# Mutating a helical minibinder against a stress-response A/B barrel protein

The target is a stress-response A/B barrel domain-containing protein from an Actinomycetes bacterium, and the sequence may represent one domain of it.

Target sequence: MIRRIVLFKKKAEASKEEFQTAVEALAPLDKRIPDIASWWVSVNVGKDGLWDAALAADFKDASALAIYNDHPEHVAVATVIAGVSEFAVFDAEI

The starting minibinder has 64 residues: SEEEMIEKAKRVLRKYPEYFDVFKDLISEGLKKFPDENSPRAIYLRKMLKELEEVNKEMEAKAQ

Here is the predicted structure of the unmutated complex.
Amino acid sequence: MIRRIVLFKKKAEASKEEFQTAVEALAPLDKRIPDIASWWVSVNVGKDGLWDAALAADFKDASALAIYNDHPEHVAVATVIAGVSEFAVFDAEI
Amino acid sequence: SEEEMIEKAKRVLRKYPEYFDVFKDLISEGLKKFPDENSPRAIYLRKMLKELEEVNKEMEAKAQ
């Protein structure tokens, strides 16, 4: 099982509303991409956090993660997020 | 980078050309929310849309 963590930082030139709308577009992806084993997305409610939102997703194996990486539903949402956010990705075996 | 994202989106659309409307709709909604045409985000989304429209046109021609 592979767990992906993504941390998002809103770009300075983007508004909070623009950023939140783009991140919310991630929410339905687990229903559209069958290779996702678990899915969680949230904005940061902490007041001292460096990061503005986070995603946690699980994939059965590296093959499932690779399918997700290039899935057109995921890439289309990622295209829009890239305009409003920096992000860091961490993948772990669990 | 924005250039890397554009190239990835183009590669994915060439493999899955039936998804063009998914890309177009999301990018178009993004552009409607950003009325400043000169913002870096609007410039990026317009460039992305133009590049993907070109790929879609190529793929439609191949399907005939």

The site is mostly helical. On the target, a stretch from Asn69 to Val84 presents proline and small side chains, with the acidic Asp70 and Glu73 near one end. A second helix contributes Glu18 and Thr21.

The binder approaches with three helices. Its Val12, Tyr16, Tyr19 and Phe23 gather around target Pro72, while its Met5, Tyr44 and Met48 meet target Thr79. Binder Lys33 and Phe34 reach across to target Thr21 and Glu18, respectively.

All structures and binding effects described here are computed predictions, not experimental findings. Each variant adds one mutation to the current lead, initially the starting design, and is compared with that lead.

## V22M

The predicted consequence of V22M is weaker binding. Val22, in binder helix 2, only grazes target Glu73 and Ala76. The longer methionine reaches Pro72 and Glu73, but binder Leu26 loses contact with target Val77. The extra reach may come at the expense of its neighbor's fit. Valine stays.

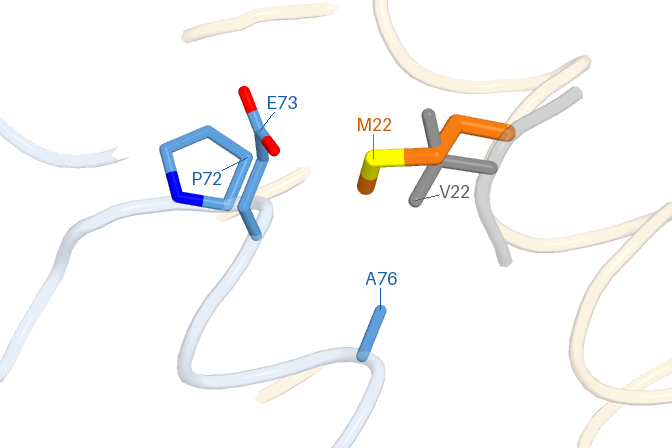
V22M near target Pro72, Glu73 and Ala76, with the old side chain in gray, the new one in orange and target residues in blue. In every panel, a dashed line is a polar contact in that particular model; the text counts only contacts that most of the models share.

## F23Q

For F23Q, the model expects binding to fall. Phe23, in helix 2, covers the nonpolar patch formed by target Pro72, Val75 and Ala76. Glutamine keeps Pro72 and Ala76 but gives up Val75, and neighboring contacts shift. A polar amide is probably a poorer cover for this surface than an aromatic ring, and the lead is unchanged.

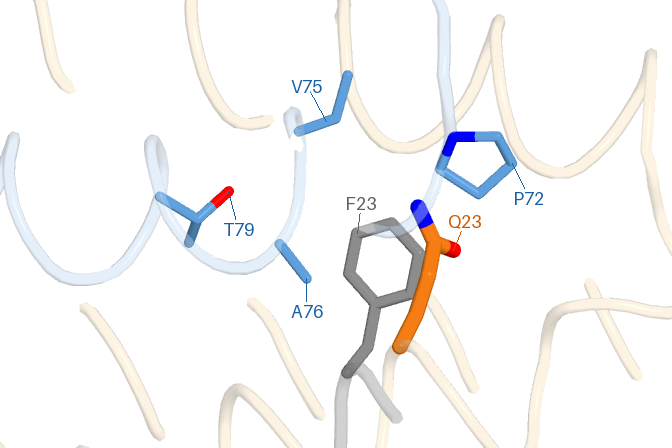
F23Q with target Pro72, Val75, Ala76 and Thr79.

## Y16L

With Y16L in place, predicted binding falls sharply. Tyr16, in the loop after binder helix 1, rests against target Pro72, as does its replacement. Elsewhere, binder Tyr19 loses target Glu73 and binder Ile27 loses target Thr79. These changes do not readily explain so large an effect, although aromatic rings often suit proline well. Tyrosine is retained.

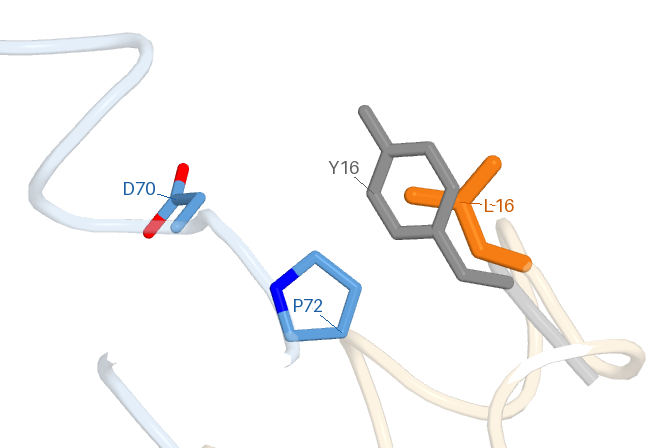
Y16L beside target Asp70 and Pro72.

## G30V

G30V results in stronger predicted binding. Gly30, in helix 2, has no side chain and makes no lasting contact with the target. Valine reaches target Thr21 and Val80, and binder Leu26 also gains Val80, though a few contacts elsewhere lapse. Filling an empty space with nonpolar surface is a likely explanation, and replacing glycine may also steady the helix. This variant becomes the current lead.

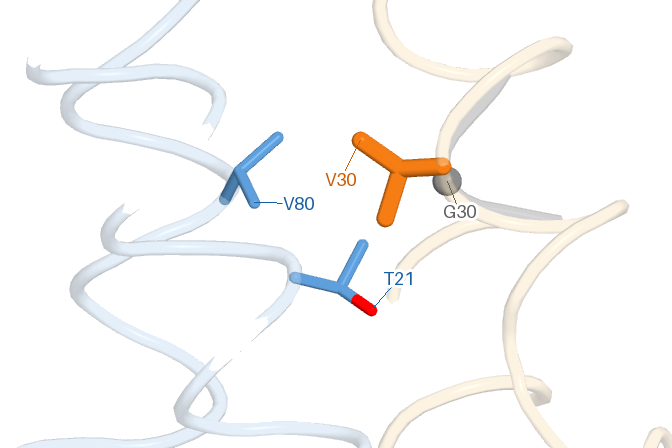
G30V with target Thr21 and Val80, the old binder superimposed on the new pose.

## L45Y

For L45Y, the model expects weaker binding. Leu45, in helix 3, lies against target Val80. Tyrosine keeps that contact, adds Gly83 and hydrogen-bonds to the Val80 backbone. However, binder Leu26 loses Val80 and binder Val30 loses target Thr21. The ring may crowd helix 2, at a cost the new hydrogen bond does not repay. Leucine stays.

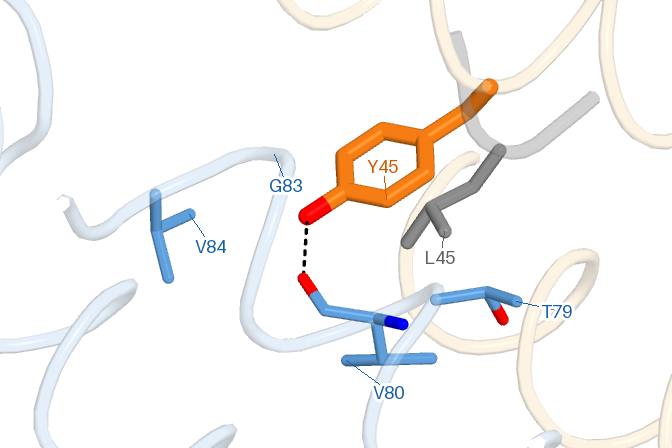
L45Y among target Thr79, Val80, Gly83 and Val84.

## Y44V

With Y44V in place, predicted binding drops. Tyr44, in helix 3, lies over target Thr79 and Gly83 and hydrogen-bonds to the Thr79 backbone. Valine makes no sustained target contact, and binder Arg41 also loses Gly83. Valine appears too short to span the gap, though this variant cannot separate the value of the ring from that of the hydrogen bond. The lead keeps tyrosine.

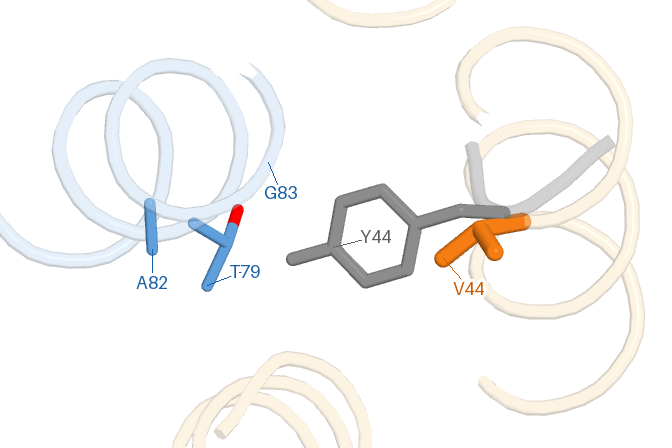
Y44V opposite target Thr79, Ala82 and Gly83.

## F34L

The computed consequence of F34L is weakened binding. Phe34, in the loop after helix 2, touches target Glu18 and Thr21, whereas leucine keeps only Glu18. Binder Val30 and Lys33 lose Thr21 too, and binder Pro35 loses target Glu17. Leucine seems to leave this edge of the interface less well seated and is not carried forward.

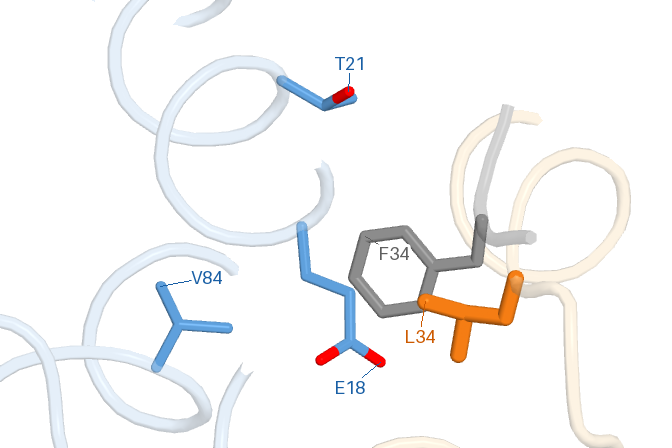
F34L near target Glu18, Thr21 and Val84.

## Y19V

For Y19V, the model expects a large fall in binding. Tyr19, in the loop before helix 2, contacts target His71 and Pro72. Valine retains only Pro72, and binder Tyr16 and Phe23 both lose their hold on that proline. This suggests that Tyr19 organizes the whole aromatic cluster as well as making contacts of its own. It remains in the lead.

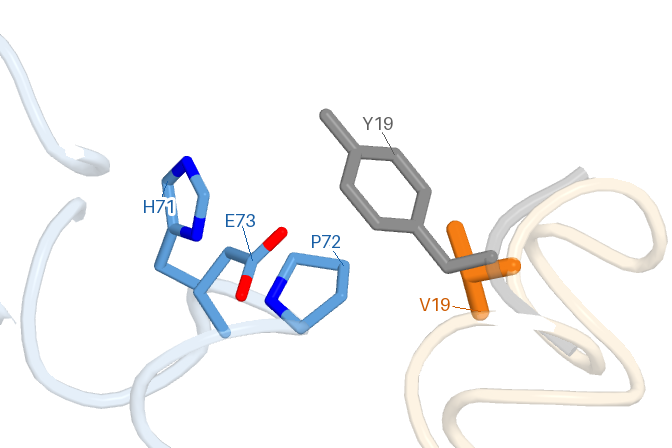
Y19V with target His71, Pro72 and Glu73.

## F34I

With F34I in place, predicted binding rises. Like leucine at this loop position, isoleucine keeps target Glu18 and gives up Thr21, so its direct contacts do not explain the gain. Here, however, binder Lys8 gains a salt bridge to target Asp70, and binder Leu26 and Ile27 gain target Ala25 and Thr79, respectively, while some contacts near the loop disappear. The β-branched side chain may let the binder settle differently. The lead now carries G30V+F34I.

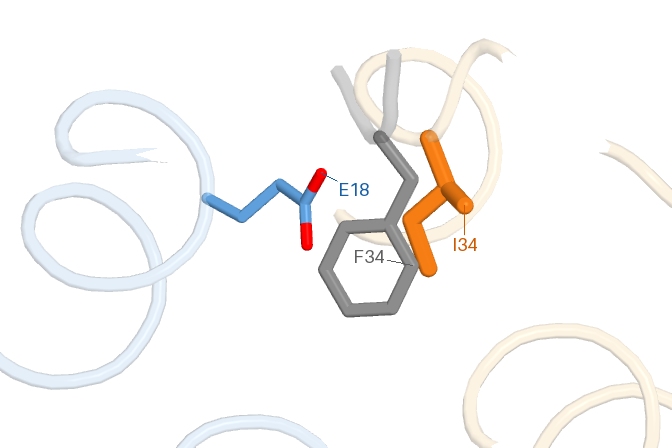
F34I beside target Glu18, the old binder superimposed on the new pose.

## K8H

K8H leaves predicted binding about the same. Lys8, in helix 1, hydrogen-bonds to the backbone of target Asn69 and forms a salt bridge with Asp70. Histidine replaces these with a hydrogen bond to Asp70, which binder Val12 now touches as well. A polar partner seems sufficient here without a full positive charge. With no clear gain, lysine stays.

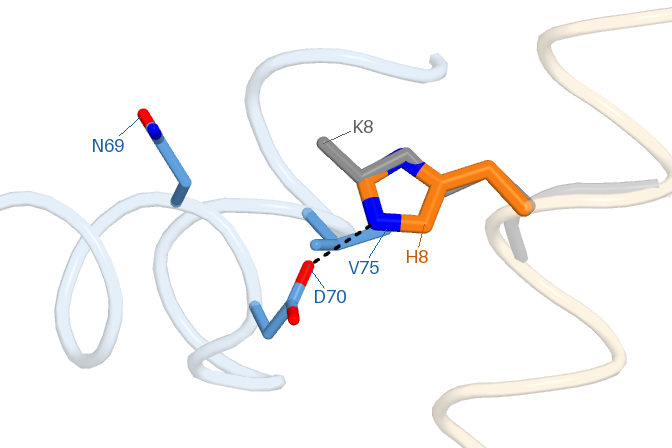
K8H near target Asn69, Asp70 and Val75.

## I27F

For I27F, the model expects binding to decline. Ile27, in helix 2, touches target Thr79, and phenylalanine extends to Ala76 and Val80 as well. Meanwhile, binder Leu26 loses target Ala25, and binder Arg41 loses target Ala14 and Gly83. The bulkier ring may prop the surfaces apart elsewhere. The lead keeps isoleucine.

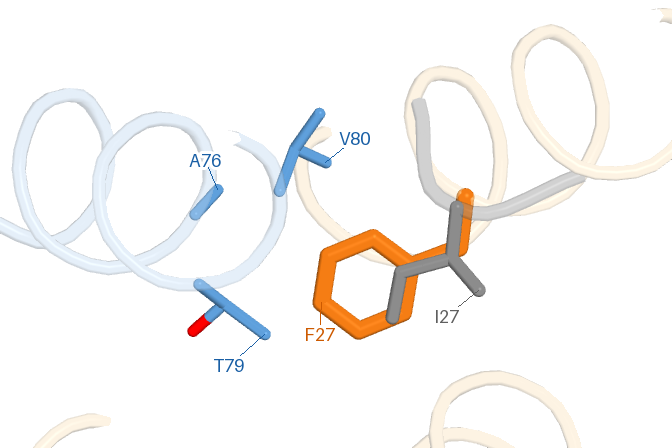
I27F against target Ala76, Thr79 and Val80.

## E29A

With E29A in place, predicted binding stays roughly level. Glu29, in helix 2, leans on target Thr21, which alanine only brushes. Binder Lys33 trades Thr21 for target Glu18, and binder Val30 gains target Ala22. The glutamate contact thus appears dispensable, but removing it offers no advantage, and the lead is unchanged.

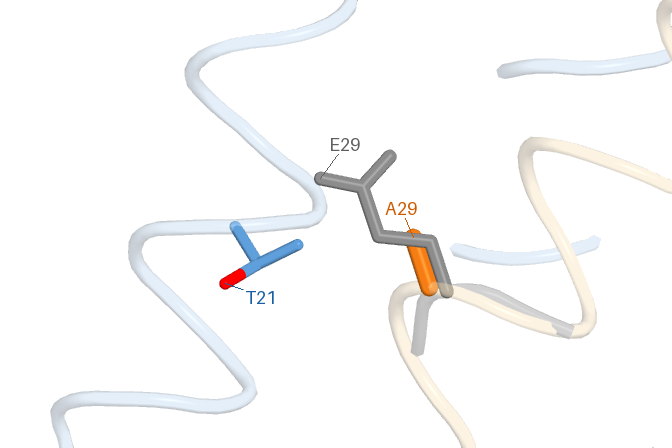
E29A beside target Thr21.

## L26F

The predicted consequence of L26F is much weaker binding. Leu26, in helix 2, sits among target Ala25, Ala76, Val77 and Val80, bridging the site's helices. Phenylalanine exchanges Ala76 for Ala22. Binder Met5 and Ile27 lose target Ala78 and Thr79, respectively, and the salt bridge from binder Lys8 breaks. A rigid ring probably fits this hollow poorly enough to shift the binder. Leucine is retained.

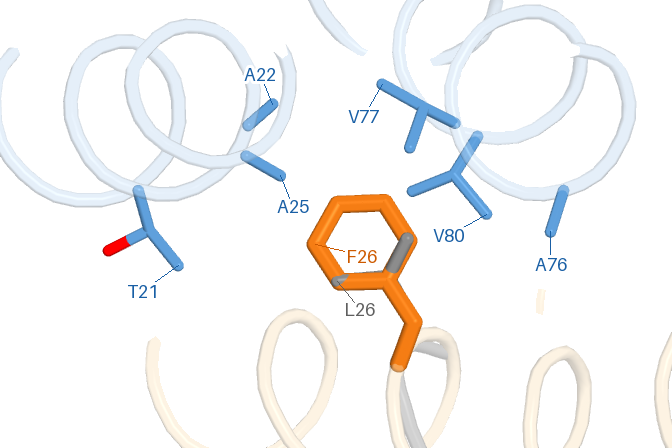
L26F among target Thr21, Ala22, Ala25, Ala76, Val77 and Val80.

## L26M

For L26M, the model expects binding to fall. Methionine keeps target Ala25 and Val80 but misses Ala76 and Val77, and binder Glu29 loses target Thr21. Since phenylalanine and methionine are both nonpolar, the two variants suggest that this hollow selects for shape, favoring the compact fork of leucine. The lead again stands.

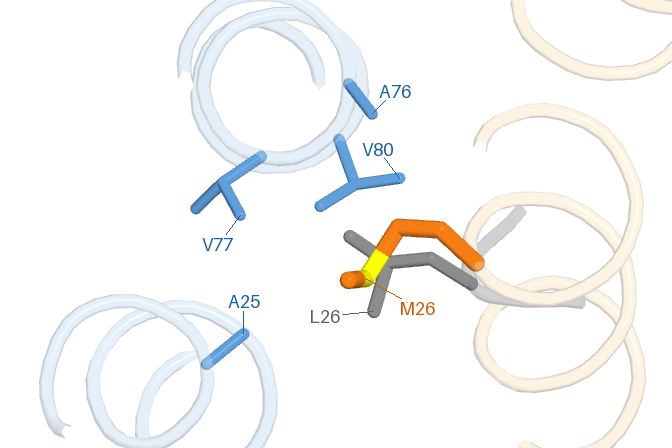
L26M with target Ala25, Ala76, Val77 and Val80.

## V30F

With V30F in place, predicted binding is essentially unchanged. In the current lead, Val30 contacts target Val80 alone. Phenylalanine adds Thr21 and Ala22, but binder Leu26, Glu29 and Lys33 lose target Ala25, Thr21 and Glu17, respectively. There seems to be room for a ring, with gains and losses roughly cancelling. Valine stays.

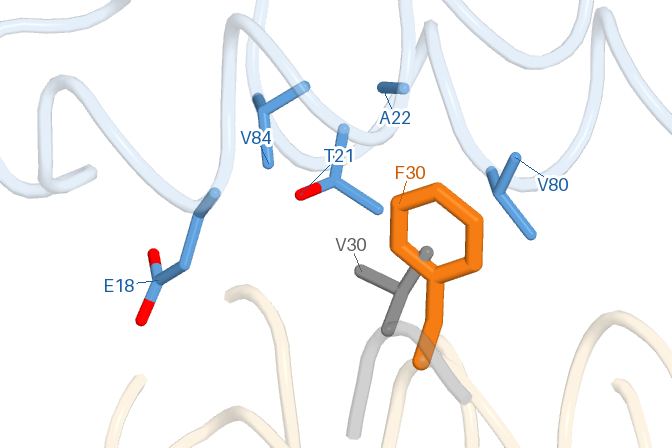
V30F among target Glu18, Thr21, Ala22, Val80 and Val84.

## V12N

V12N roughly preserves predicted binding. Val12, in helix 1, lies against target Pro72 and Val75. Asparagine keeps both and adds a hydrogen bond to the backbone of target Asp70, while binder Lys8 trades its polar interactions for contacts with target Val75 and Thr79. One polar anchor may simply substitute for another. The mutation is not adopted.

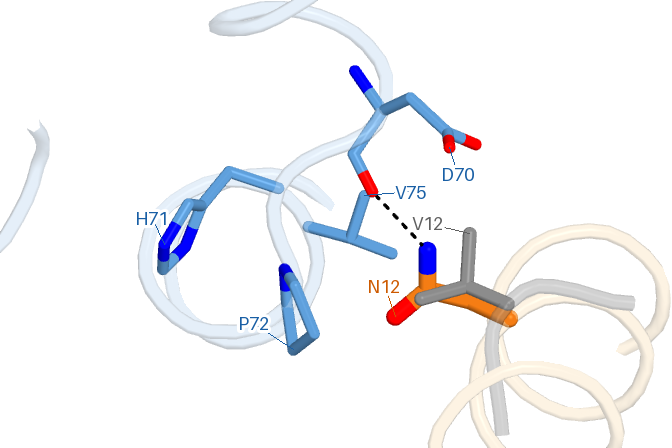
V12N near target Asp70, His71, Pro72 and Val75.

## K33L

For K33L, the model expects binding to rise. Lys33, at the end of helix 2, forms a salt bridge with target Glu17 and a hydrogen bond with Thr21. Leucine gives up these bonds but still touches both residues and adds Glu18. Exposed polar bonds compete with water and often contribute little, so covering the carbon portions of these side chains may be worth more. The current lead becomes G30V+K33L+F34I.

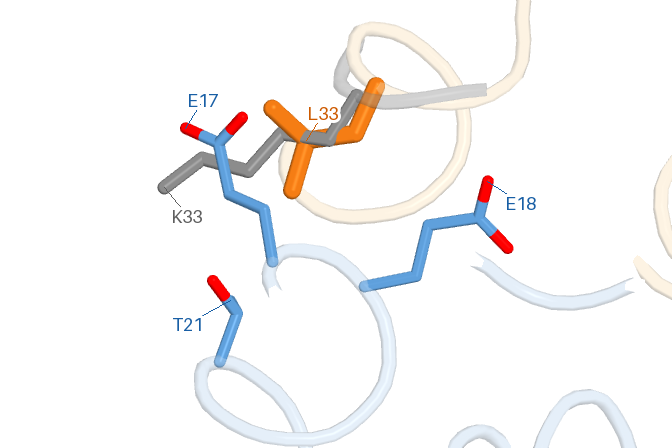
K33L against target Glu17, Glu18 and Thr21.

## A9H

With A9H in place, predicted binding falls steeply. Ala9, in helix 1, makes only glancing contact with target Val75 and Thr79. The histidine variant yields no reliable bound arrangement, so its contacts cannot be interpreted. Alanine may occupy a space too tight for a ring, whether at the interface or within the binder, and it is retained.

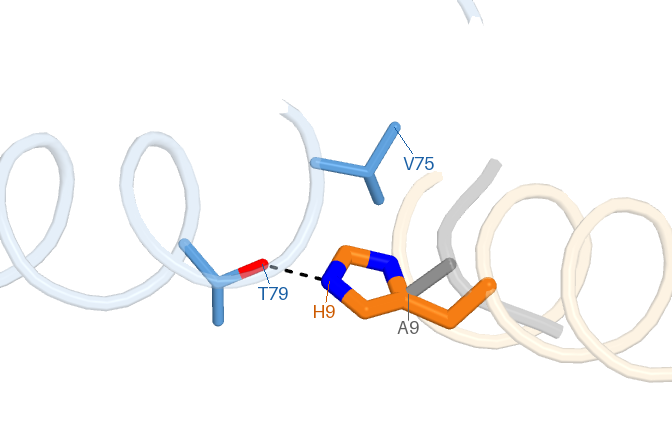
A9H near target Val75 and Thr79.

## V30Y

The computed consequence of V30Y is weaker binding. Tyrosine keeps valine's contact with target Val80 and reaches Thr21 and Ala22, hydrogen-bonding to the backbone of both. Binder Leu26 exchanges target Ala25 for Ala76, binder Glu29 loses Thr21, and the Lys8 salt bridge disappears. Phenylalanine was tolerated in the previous lead, so burying the added hydroxyl may cost more than its bonds return. Valine stays.

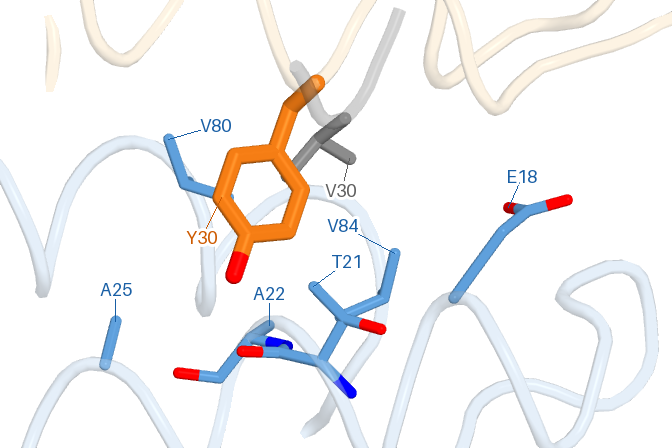
V30Y among target Glu18, Thr21, Ala22, Ala25, Val80 and Val84.

## The final design

The best design overall is G30V+K33L+F34I. It is predicted to bind far better than the starting design, and its interface is modelled with confidence. All three mutations lie at the end of helix 2 or in the following loop.

Final sequence: SEEEMIEKAKRVLRKYPEYFDVFKDLISEVLKLIPDENSPRAIYLRKMLKELEEVNKEMEAKAQ

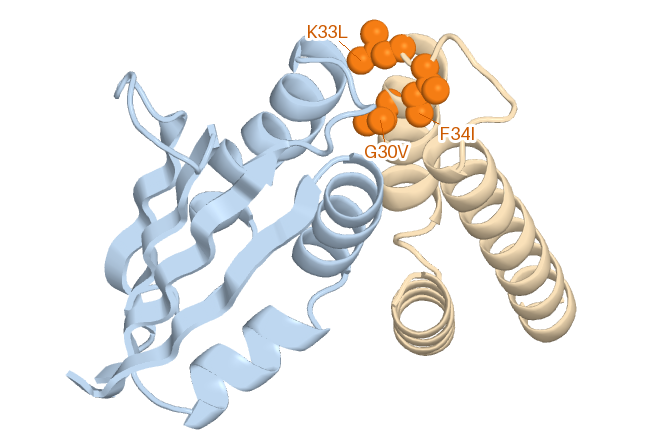
The whole final complex, with the target in pale blue, the binder in pale orange and the side chains that differ from the start as orange spheres.

## What this target wants from a binder

Around target Pro72, the predictions favor aromatic side chains at binder positions 16, 19 and 23. Between the target's helices, they favor precisely sized aliphatic residues: Leu26 against Ala25, Val77 and Val80, supported by Ile27 and Leu45. Binder Tyr44 supplies the reach to target Gly83 and a hydrogen bond to the Thr79 backbone.

Toward target Val80, binder position 30 benefits from a nonpolar side chain, with valine sufficient and phenylalanine tolerated. Beside target Glu17, Glu18 and Thr21, the predictions prefer leucine to lysine at binder position 33, despite the acidic surroundings, and isoleucine to either phenylalanine or leucine at 34. Binder positions 8, 12 and 29 each accept the alternative tested.

The predictions argue against removing the aromatic cluster or Tyr44, replacing the small Ala9 with a ring, and adding bulk at binder positions 22, 26, 27 or 45. They also disfavor tyrosine at 30 and 45, where new backbone hydrogen bonds come with lost contacts nearby. On this surface, an added contact appears worthwhile mainly when the neighboring side chains remain well seated.